Client: The target is an antibiotic biosynthesis monooxygenase from Pseudomonas: MPIVAVNTVHIRLNAGEGCALDILQALASRLAESAGCLGYGLTPCPQDQRTWILAGYWASEAQMNAHFSSAQMISAINRMVESRAYLGFACFCLPVLGG

The starting binder is a nanobody: EVQLVESGGGLVQAGGSLRLSCAASGFTVSTDTVGWYRQAPGKQRVVVASIYVDGLIYYSNSVKGRFTISRDNAKNTVYLQMNSLKPEDTAVYYCAKNESDLTRGSVLVYEYWGQGTQVTVSS

Predicted starting complex, target first:
């Protein structure tokens, strides 16, 4: 399945709180179970050592958009907000080059 | 209107138990994230336990193994069973609900709080 859409969550961890890498890895695994998800990755941000990037990959823009109101995403946001992490969100739709 | 009303606080000796209740109205506890927080005098309010929208449960390390969060959907109520209480658990305990609205790279997060219930653990 080709990737048509990508969403990202930038997570800047609060110093001194226990929002550990283990928790972020568990969130990525949980989010990867979302309907229509081709994968969810967790990578460090090259420009800020306290920032991690969760990235979701989608073959359907509609399934990516539905993901934003899903129980998995809402729970992930709430878990990170409880730890007072700073969050940034973006999404990207790739053009379909058709013949 | 969203409302959260805590009850069940009080004075208890170290090693004792208390059960806190959070009666909710204006939303359904089975379909939202609800958490218990505490604030000791002069300290920041911190989360101690949460039940998330997807049913997962979180406990802070300081209470894991001693506190249990649960909900009764028929009564629209969330509980915090507190066992093996320590003087360090002395705080005002708050019940809170998070509401998140994520659209096209933006998020709005609203938190709704109860009035709090005092828990005092004497040595």
């Amino acid at each position: 399945m080709p990737i048509v859409a990508v969403n990202t969550v930038h997570i800047r961890l609060n110093a001194g709180e226990g929002c550990a890498l283990d928790i972020l890895q568990a969130l990525a695994s949980r989010l990867a179970e979302s309907a229509g998800c081709l994968g969810y990755g967790l990578t460090p941000c090259p420009q800020d050592q306290r920032t991690w990037i969760l990235a979701g990959y989608w073959a359907s823009e509609a399934q990516m958009n539905a993901h934003f109101s899903s129980a998995q995403m809402i729970s992930a946001i709430n878990r990170m907000v409880e730890s007072r992490a700073y969050l940034g969100f973006a999404c990207f739709c790739l053009p379909v080059l058709g013949g | 209107e969203v409302q959260l009303v805590e009850s069940g606080g009080g004075l208890v000796q170290a090693g004792g138990s208390l059960r806190l209740s959070c009666a909710a109205s204006g939303f359904t506890v089975s379909t939202d994230t609800v958490g218990w927080y505490r604030q000791a005098p002069g300290k920041q309010r911190v989360v101690v336990a949460s039940i998330y929208v997807d049913g997962l449960i979180y406990y802070s390390n300081s209470v894991k193994g001693r506190f249990t969060i649960s909900r009764d959907n028929a009564k629209n109520t969330v509980y915090l069973q507190m066992n093996s209480l320590k003087p360090e658990d002395t705080a005002v305990y708050y019940c809170a609900k998070n509401e998140s609205d994520l659209t096209r790279g933006s998020v709005l997060v609203y938190e709704y709080w109860g009035q709090g219930t005092q828990v005092t653990v004497s040595s």

Where do they meet?

Consultant: Mainly along the target helix spanning Ala71 to Glu82, and at a nearby strand carrying Phe89. The binder's CDR1 and CDR2 loops face the helix, while CDR3 reaches both. Numbering is sequential along each chain. All structures and binding changes here are computed predictions, not measurements.

Client: Binder Val107 in CDR3 rests against target Ile77 and Phe89. Does Val107Leu make the nanobody stickier?

Consultant: Yes, it is predicted to be stickier, and becomes the current lead. Leucine keeps both partners, and its longer reach probably fills this hydrophobic patch better.

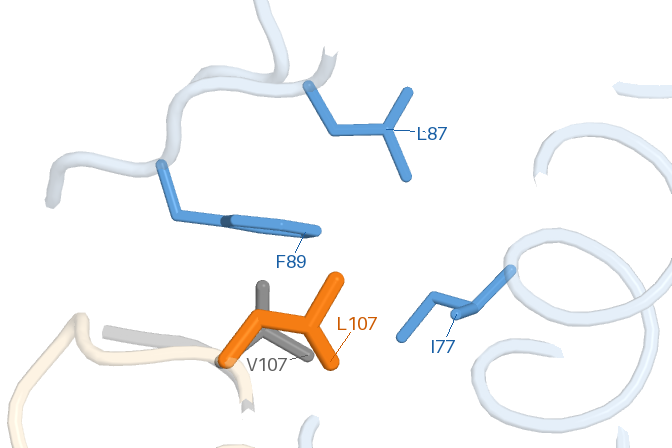
Val107Leu beside target Ile77, Leu87 and Phe89, with the old side chain gray, the new one orange and target residues blue. Each close-up shows one of several predicted models, with close polar atoms joined by dashes; some don't hold up in repeat predictions, and the text doesn't count them.

Client: Binder Asn98 in CDR3 only grazes target Asn78 and Glu82. After Asn98Leu, does the binder attach better?

Consultant: Yes, far better in the prediction, so this is now the current lead. Leucine settles against both residues, suggesting that a nonpolar side chain fits snugly here even between polar neighbors.

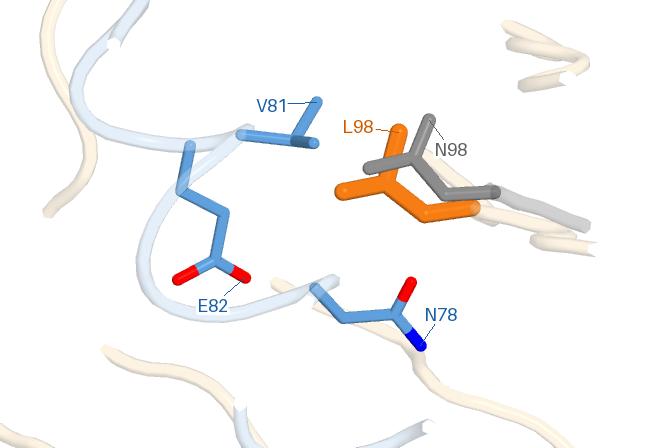
Asn98Leu with target Asn78, Val81 and Glu82.

Client: Binder Gly105 in CDR3 brushes target Phe89. Is Gly105Thr a stronger binder, a weaker one, or no change?

Consultant: A much weaker predicted binder. Threonine finds no lasting partner, and binder Glu111 loses its salt bridge to target Arg84. The loop, as it stands, may accommodate a branched residue poorly.

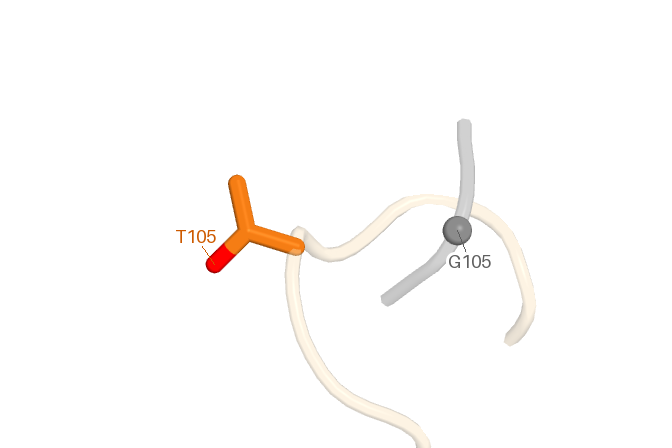
Gly105Thr, with the old binder laid onto the new pose and no target residue close enough to draw.

Client: Binder Leu56 in CDR2 has no steady target contact. Would Leu56Ser make binding worse or better?

Consultant: Far worse, as modelled. The candidate cannot be placed reliably on the target, which the contacts do not explain.

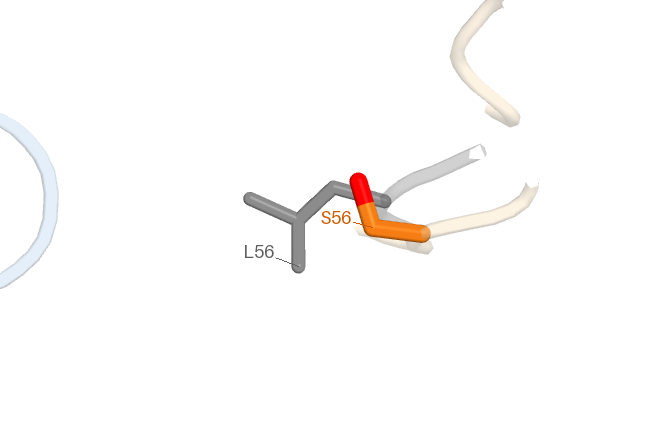
Leu56Ser laid onto the earlier pose, with no target residue close enough to draw.

Client: Binder Val53 touches target Ala71 and hydrogen-bonds through the backbone to Ser75. Binder Leu107 covers target Ile77 and Phe89, and Glu111 pairs with target Arg84. Are Val53His, Leu107Arg and Glu111Ala together harmful or helpful?

Consultant: Very harmful, the prediction suggests, and no convincing pose emerges. Putting arginine's charge on a hydrophobic patch is a plausible cause, but the three effects cannot be separated.

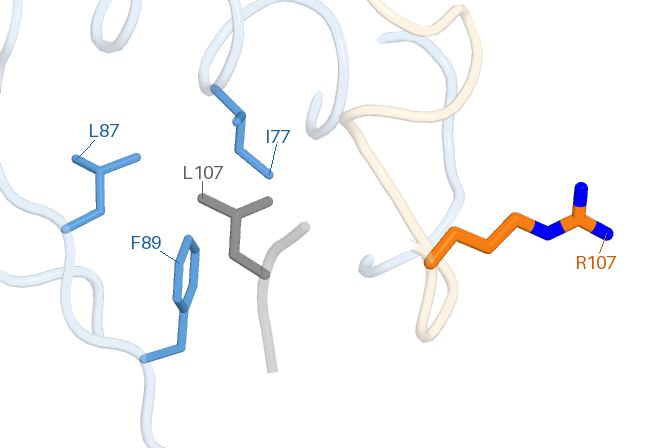
Leu107Arg laid onto the earlier pose, near target Ile77, Leu87 and Phe89.

Client: Glu111Gln alone removes the binder's charge from that salt bridge with target Arg84. Beneficial, detrimental or neutral?

Consultant: Neutral for predicted binding, so the current lead stays. Glutamine holds no steady contact, while binder Arg45 gains a backbone hydrogen bond to target Arg84. The bridge seems dispensable or replaceable.

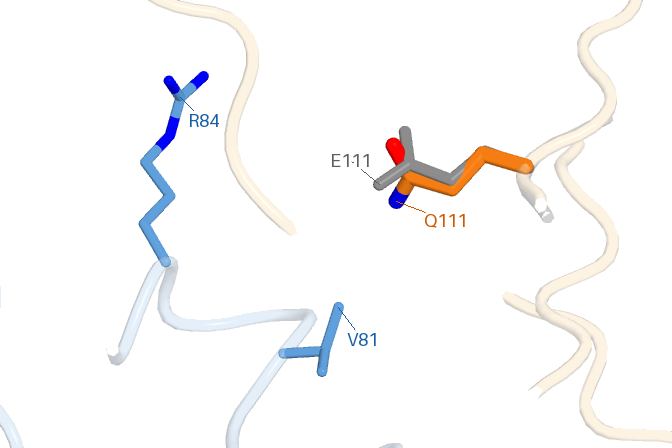
Glu111Gln with target Val81 and Arg84.

Client: Binder Tyr52 lies across target Ser75, Asn78, Arg79 and Glu82, hydrogen-bonding to the last. Binder Ser100 bonds to target Asn78, and Leu102 sits against target Phe68, Ile77 and Phe89. Do Tyr52Met, Ser100Lys and Leu102Asp make it stickier?

Consultant: No, it is expected to be far less sticky, with no dependable pose. Losing the aromatic ring and bringing charges toward nonpolar surface could both contribute.

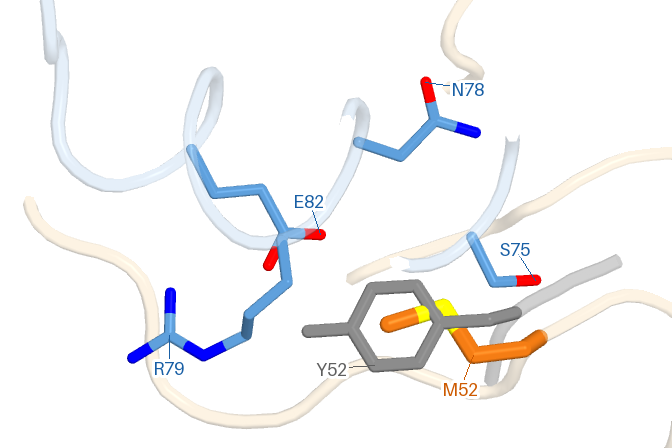
Tyr52Met laid onto the earlier pose, against target Ser75, Asn78, Arg79 and Glu82.

Client: Binder Val109 in CDR3 meets target Val81. Does the nanobody attach better after Val109Phe?

Consultant: No, it is predicted to attach less well. The ring still meets Val81, and binder Ser100 picks up target Ile74, but the salt bridge to target Arg84 goes. The extra bulk may shift the loop unfavorably.

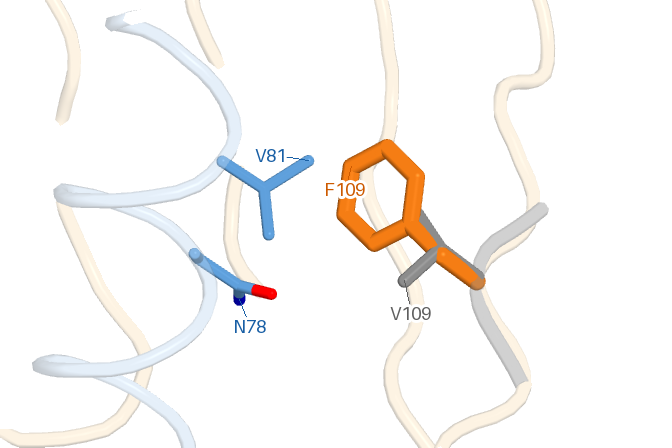
Val109Phe with target Asn78 and Val81.

Client: Binder Asp32 in CDR1 has no regular partner, Leu98 leans on target Asn78 and Glu82, and Ser100 bonds to that same asparagine. Where does Asp32Asn with Leu98Thr and Ser100Val fall: stronger, weaker or unchanged?

Consultant: Weaker, by prediction. Val100 trades the hydrogen bond for packing against target Ile74, Ile77 and Asn78, while Thr98 hardly reaches Asn78. Given leucine's earlier benefit, its loss is the likeliest cause, though this candidate does not isolate it.

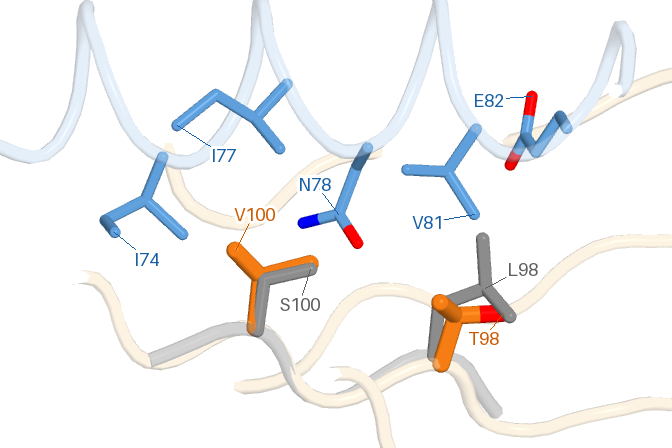
Ser100Val and Leu98Thr with target Ile74, Ile77, Asn78, Val81 and Glu82.

Client: Binder Asp54 in CDR2 forms a salt bridge with target Arg30, touches Ala71, and holds Ser75 through side-chain and backbone hydrogen bonds. Would Asp54Pro bind worse or better?

Consultant: Far worse, as computed. The pose changes and proline has no stable contact. It lacks both the charge and a backbone NH, so it probably cannot sustain that network.

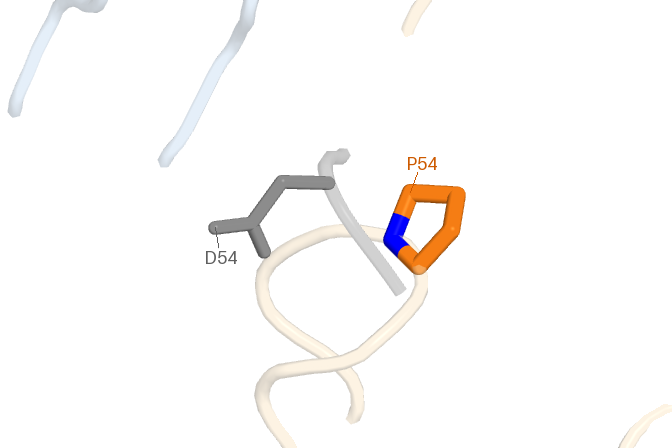
Asp54Pro, with the old binder laid onto the new pose and no target residue close enough to draw.

Client: Binder Ser50 hydrogen-bonds to target Glu82, Asp54 holds target Arg30 and Ser75, and Leu102 occupies the patch around target Phe68. Is combining Ser50His, Asp54Val and Leu102Gln harmful or helpful?

Consultant: Very harmful to predicted binding, leaving no trustworthy pose. Two polar contact points and a hydrophobic one change at once, and any of them could be responsible.

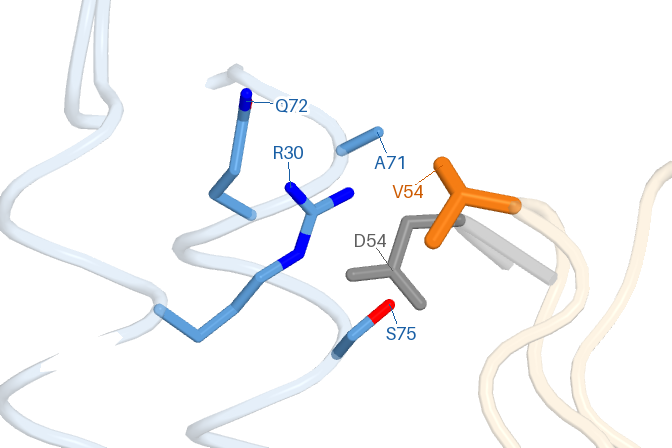
Asp54Val laid onto the earlier pose, near target Arg30, Ala71, Gln72 and Ser75.

Client: Leu102Val alone shortens the binder side chain facing target Phe68, Ile77 and Phe89. Which label fits: beneficial, detrimental or neutral?

Consultant: Detrimental, in the prediction. Valine keeps those partners, and binder Arg104 even gains contacts with target Glu61, Asn65 and Cys91. Presumably the shorter side chain fills the patch less fully.

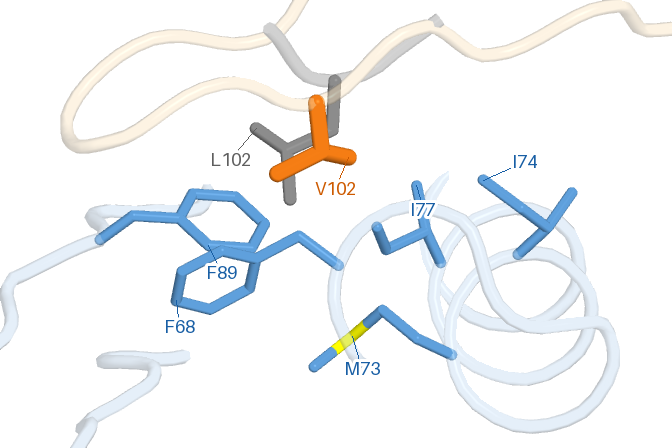
Leu102Val with target Phe68, Met73, Ile74, Ile77 and Phe89.

Client: Binder Val53 contacts target Ala71 and Ser75, Ser100 bonds to target Asn78, and Gly105 skims target Phe89. Do Val53Leu, Ser100Val and Gly105Asn make it stickier?

Consultant: No, about equally sticky as modelled, so none is kept. Leu53 lies against target Ala71, Ile74 and Ser75, Val100 against target Ile74, Ile77 and Asn78, and Asn105 has no steady partner. Added packing may offset the hydrogen bonds lost at 53 and 100.

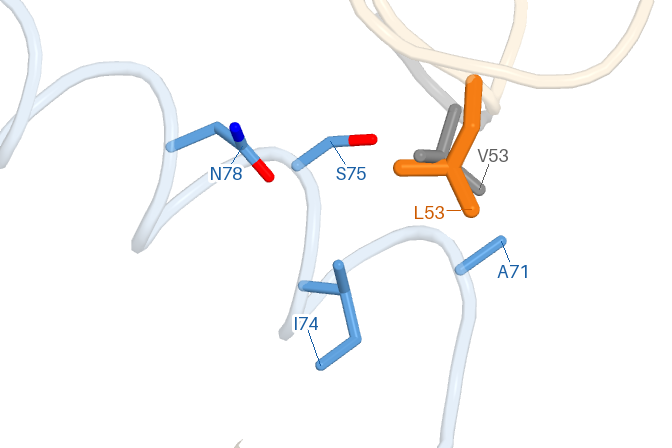
Val53Leu with target Ala71, Ile74, Ser75 and Asn78.

Client: Binder Tyr58 in CDR2 lies along target Arg79 and hydrogen-bonds to it. Does Tyr58Glu count as stronger, weaker or no change?

Consultant: A much weaker binder is predicted. Glutamate makes a salt bridge with Arg79, but binder Val53 and Asp54 lose their backbone bonds to target Ser75, and framework Val47 leaves target Glu82. The ring may help seat CDR2 in a way a charge pair cannot.

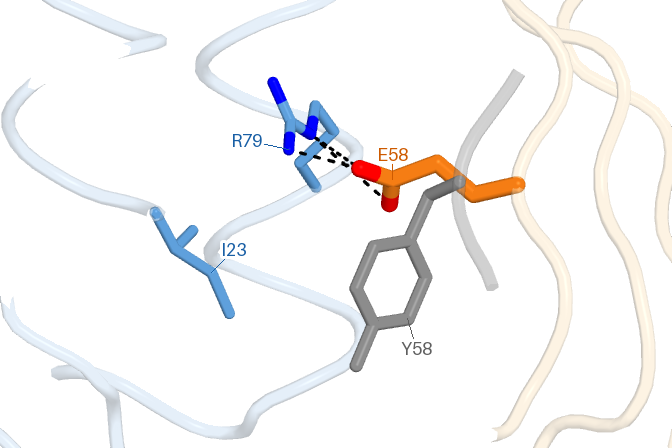
Tyr58Glu with target Ile23 and Arg79.

Client: In the binder's CDR3, Asp101 and Tyr110 lack steady partners, and Gly105 just reaches target Phe89. Are Asp101Arg, Gly105Thr and Tyr110Lys harmful or helpful?

Consultant: Helpful, according to the prediction, and all three enter the current lead. Thr105 rests on target Phe89 and Ala90, Arg101 grazes target Ile74, and Lys110 has no regular contact. Binder Arg104 gains a salt bridge to target Glu61 and a hydrogen bond to Asn65, while Leu102 adds target Met73. Since Gly105Thr alone does badly, its companions probably help the loop settle differently.

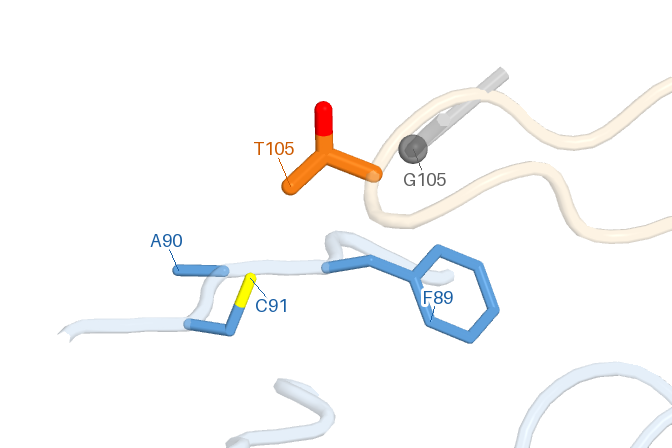
Gly105Thr with target Phe89, Ala90 and Cys91.

Client: Binder Thr33 in CDR1 hydrogen-bonds to target Asn78, Asp54 holds target Arg30 and Ser75, and Leu102 nestles among target Phe68, Met73, Ile77 and Phe89. Would Thr33Lys, Asp54Glu and Leu102Phe make things worse or better?

Consultant: Far worse for expected binding, with no reliable placement. All three side chains grow, so crowding is plausible, though no single one can be blamed.

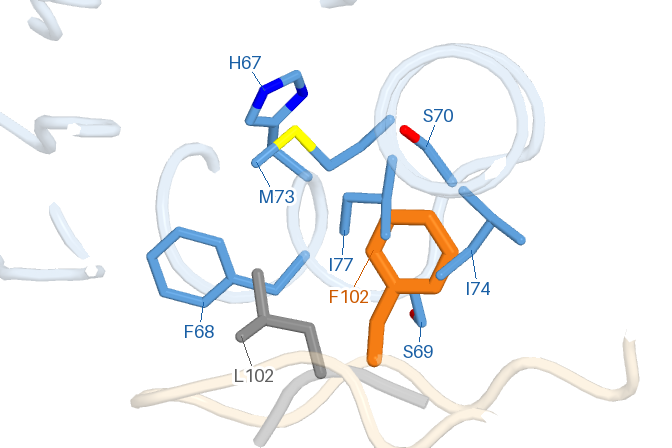
Leu102Phe laid onto the earlier pose, near target residues including Phe68, Met73, Ile74 and Ile77.

Client: Binder Ser50 in CDR2 hydrogen-bonds to target Glu82. Is Ser50Arg harmful or helpful?

Consultant: Very harmful, as predicted. Arginine forms a salt bridge with Glu82, but binder Tyr52 loses its hold on target Glu82 and Ser75. The long side chain appears to displace a more valuable neighbor.

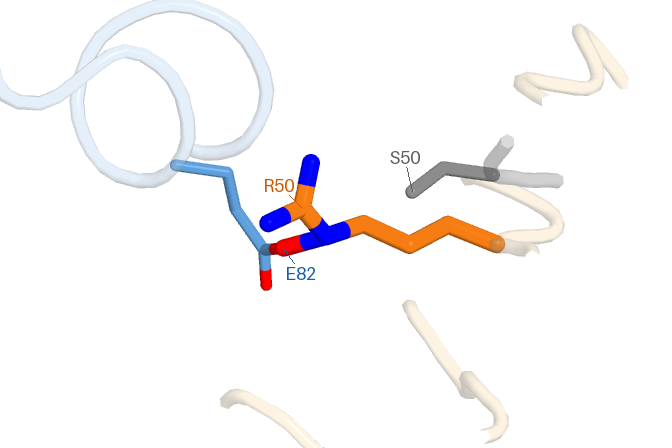
Ser50Arg with target Glu82.

Client: In the current lead, binder Leu56 leans on target Arg30. Is Leu56Ser beneficial, detrimental or neutral here?

Consultant: Neutral, as computed, and leucine stays. Serine only brushes Arg30, so that packing seems to add little. The same substitution is very costly in the earlier lead, so its effect apparently depends on the surrounding sequence.

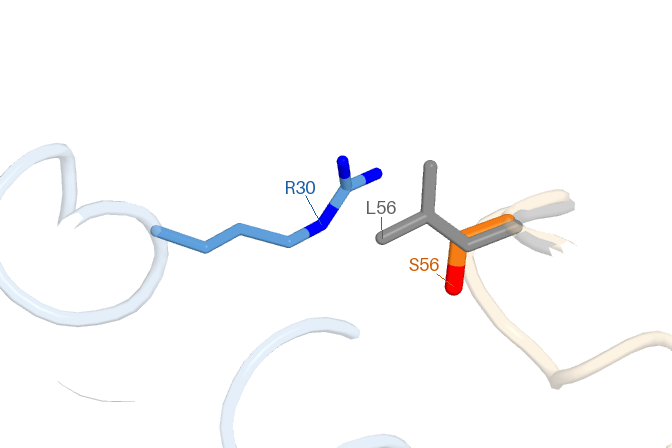
Leu56Ser with target Arg30.

Client: Binder Asp32 still has no steady target contact. Does Asp32Ser make the nanobody stickier?

Consultant: No, it is predicted to be about equally sticky, and is not kept. Serine finds no partner either, consistent with a position outside the interface.

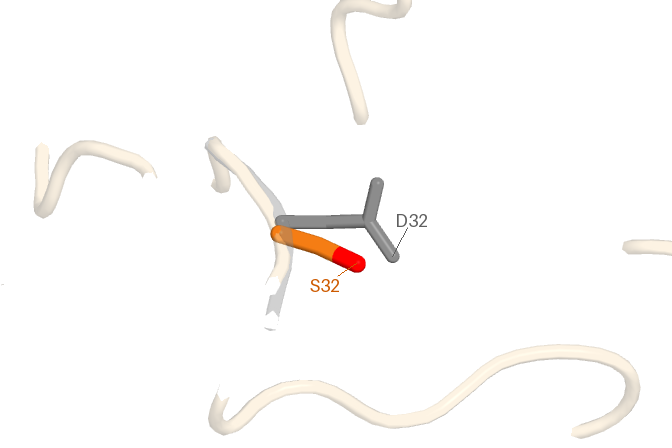
Asp32Ser, with no target residue close enough to draw.

Client: Which candidate comes out best overall?

Consultant: The one carrying Asn98Leu, Asp101Arg, Gly105Thr, Val107Leu and Tyr110Lys. Its predicted binding is far better than the start's, and its interface is modelled with confidence: EVQLVESGGGLVQAGGSLRLSCAASGFTVSTDTVGWYRQAPGKQRVVVASIYVDGLIYYSNSVKGRFTISRDNAKNTVYLQMNSLKPEDTAVYYCAKLESRLTRTSLLVKEYWGQGTQVTVSS

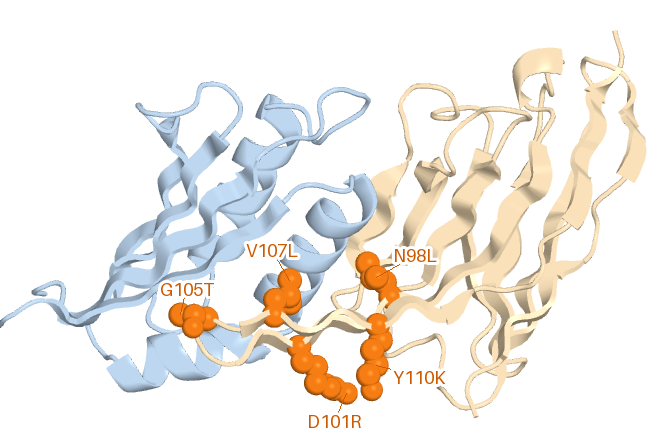
The final complex, with the target pale blue, the binder pale orange and side chains that differ from the start as orange spheres.

Client: So what does this target want from a binder?

Consultant: The predictions favor well-sized aliphatic side chains in CDR3: Leu98 against target Asn78 and Val81, Leu102 and Leu107 on the hydrophobic patch around target Ile77 and Phe89, and a compact Val109 on target Val81. Binder Thr105 extends the interface along the strand when accompanied by Arg101 and Lys110, with Arg104 reaching target Glu61 and Asn65.

Along the helix, they favor keeping the binder's polar network: Asp54 for target Arg30 and Ser75, Tyr58 for target Arg79, and a small Ser50 beside Tyr52 for target Glu82. Binder Thr33 bonds to target Asn78, though neither it nor Tyr52 is varied alone. Binder positions 32 and 111 look more tolerant.

They disfavor proline at binder position 54, a shorter side chain at 102, extra bulk at 50 or 109, and probably charged or polar residues on the hydrophobic patch. They also disfavor a new salt bridge that comes at the cost of neighboring hydrogen bonds and packing.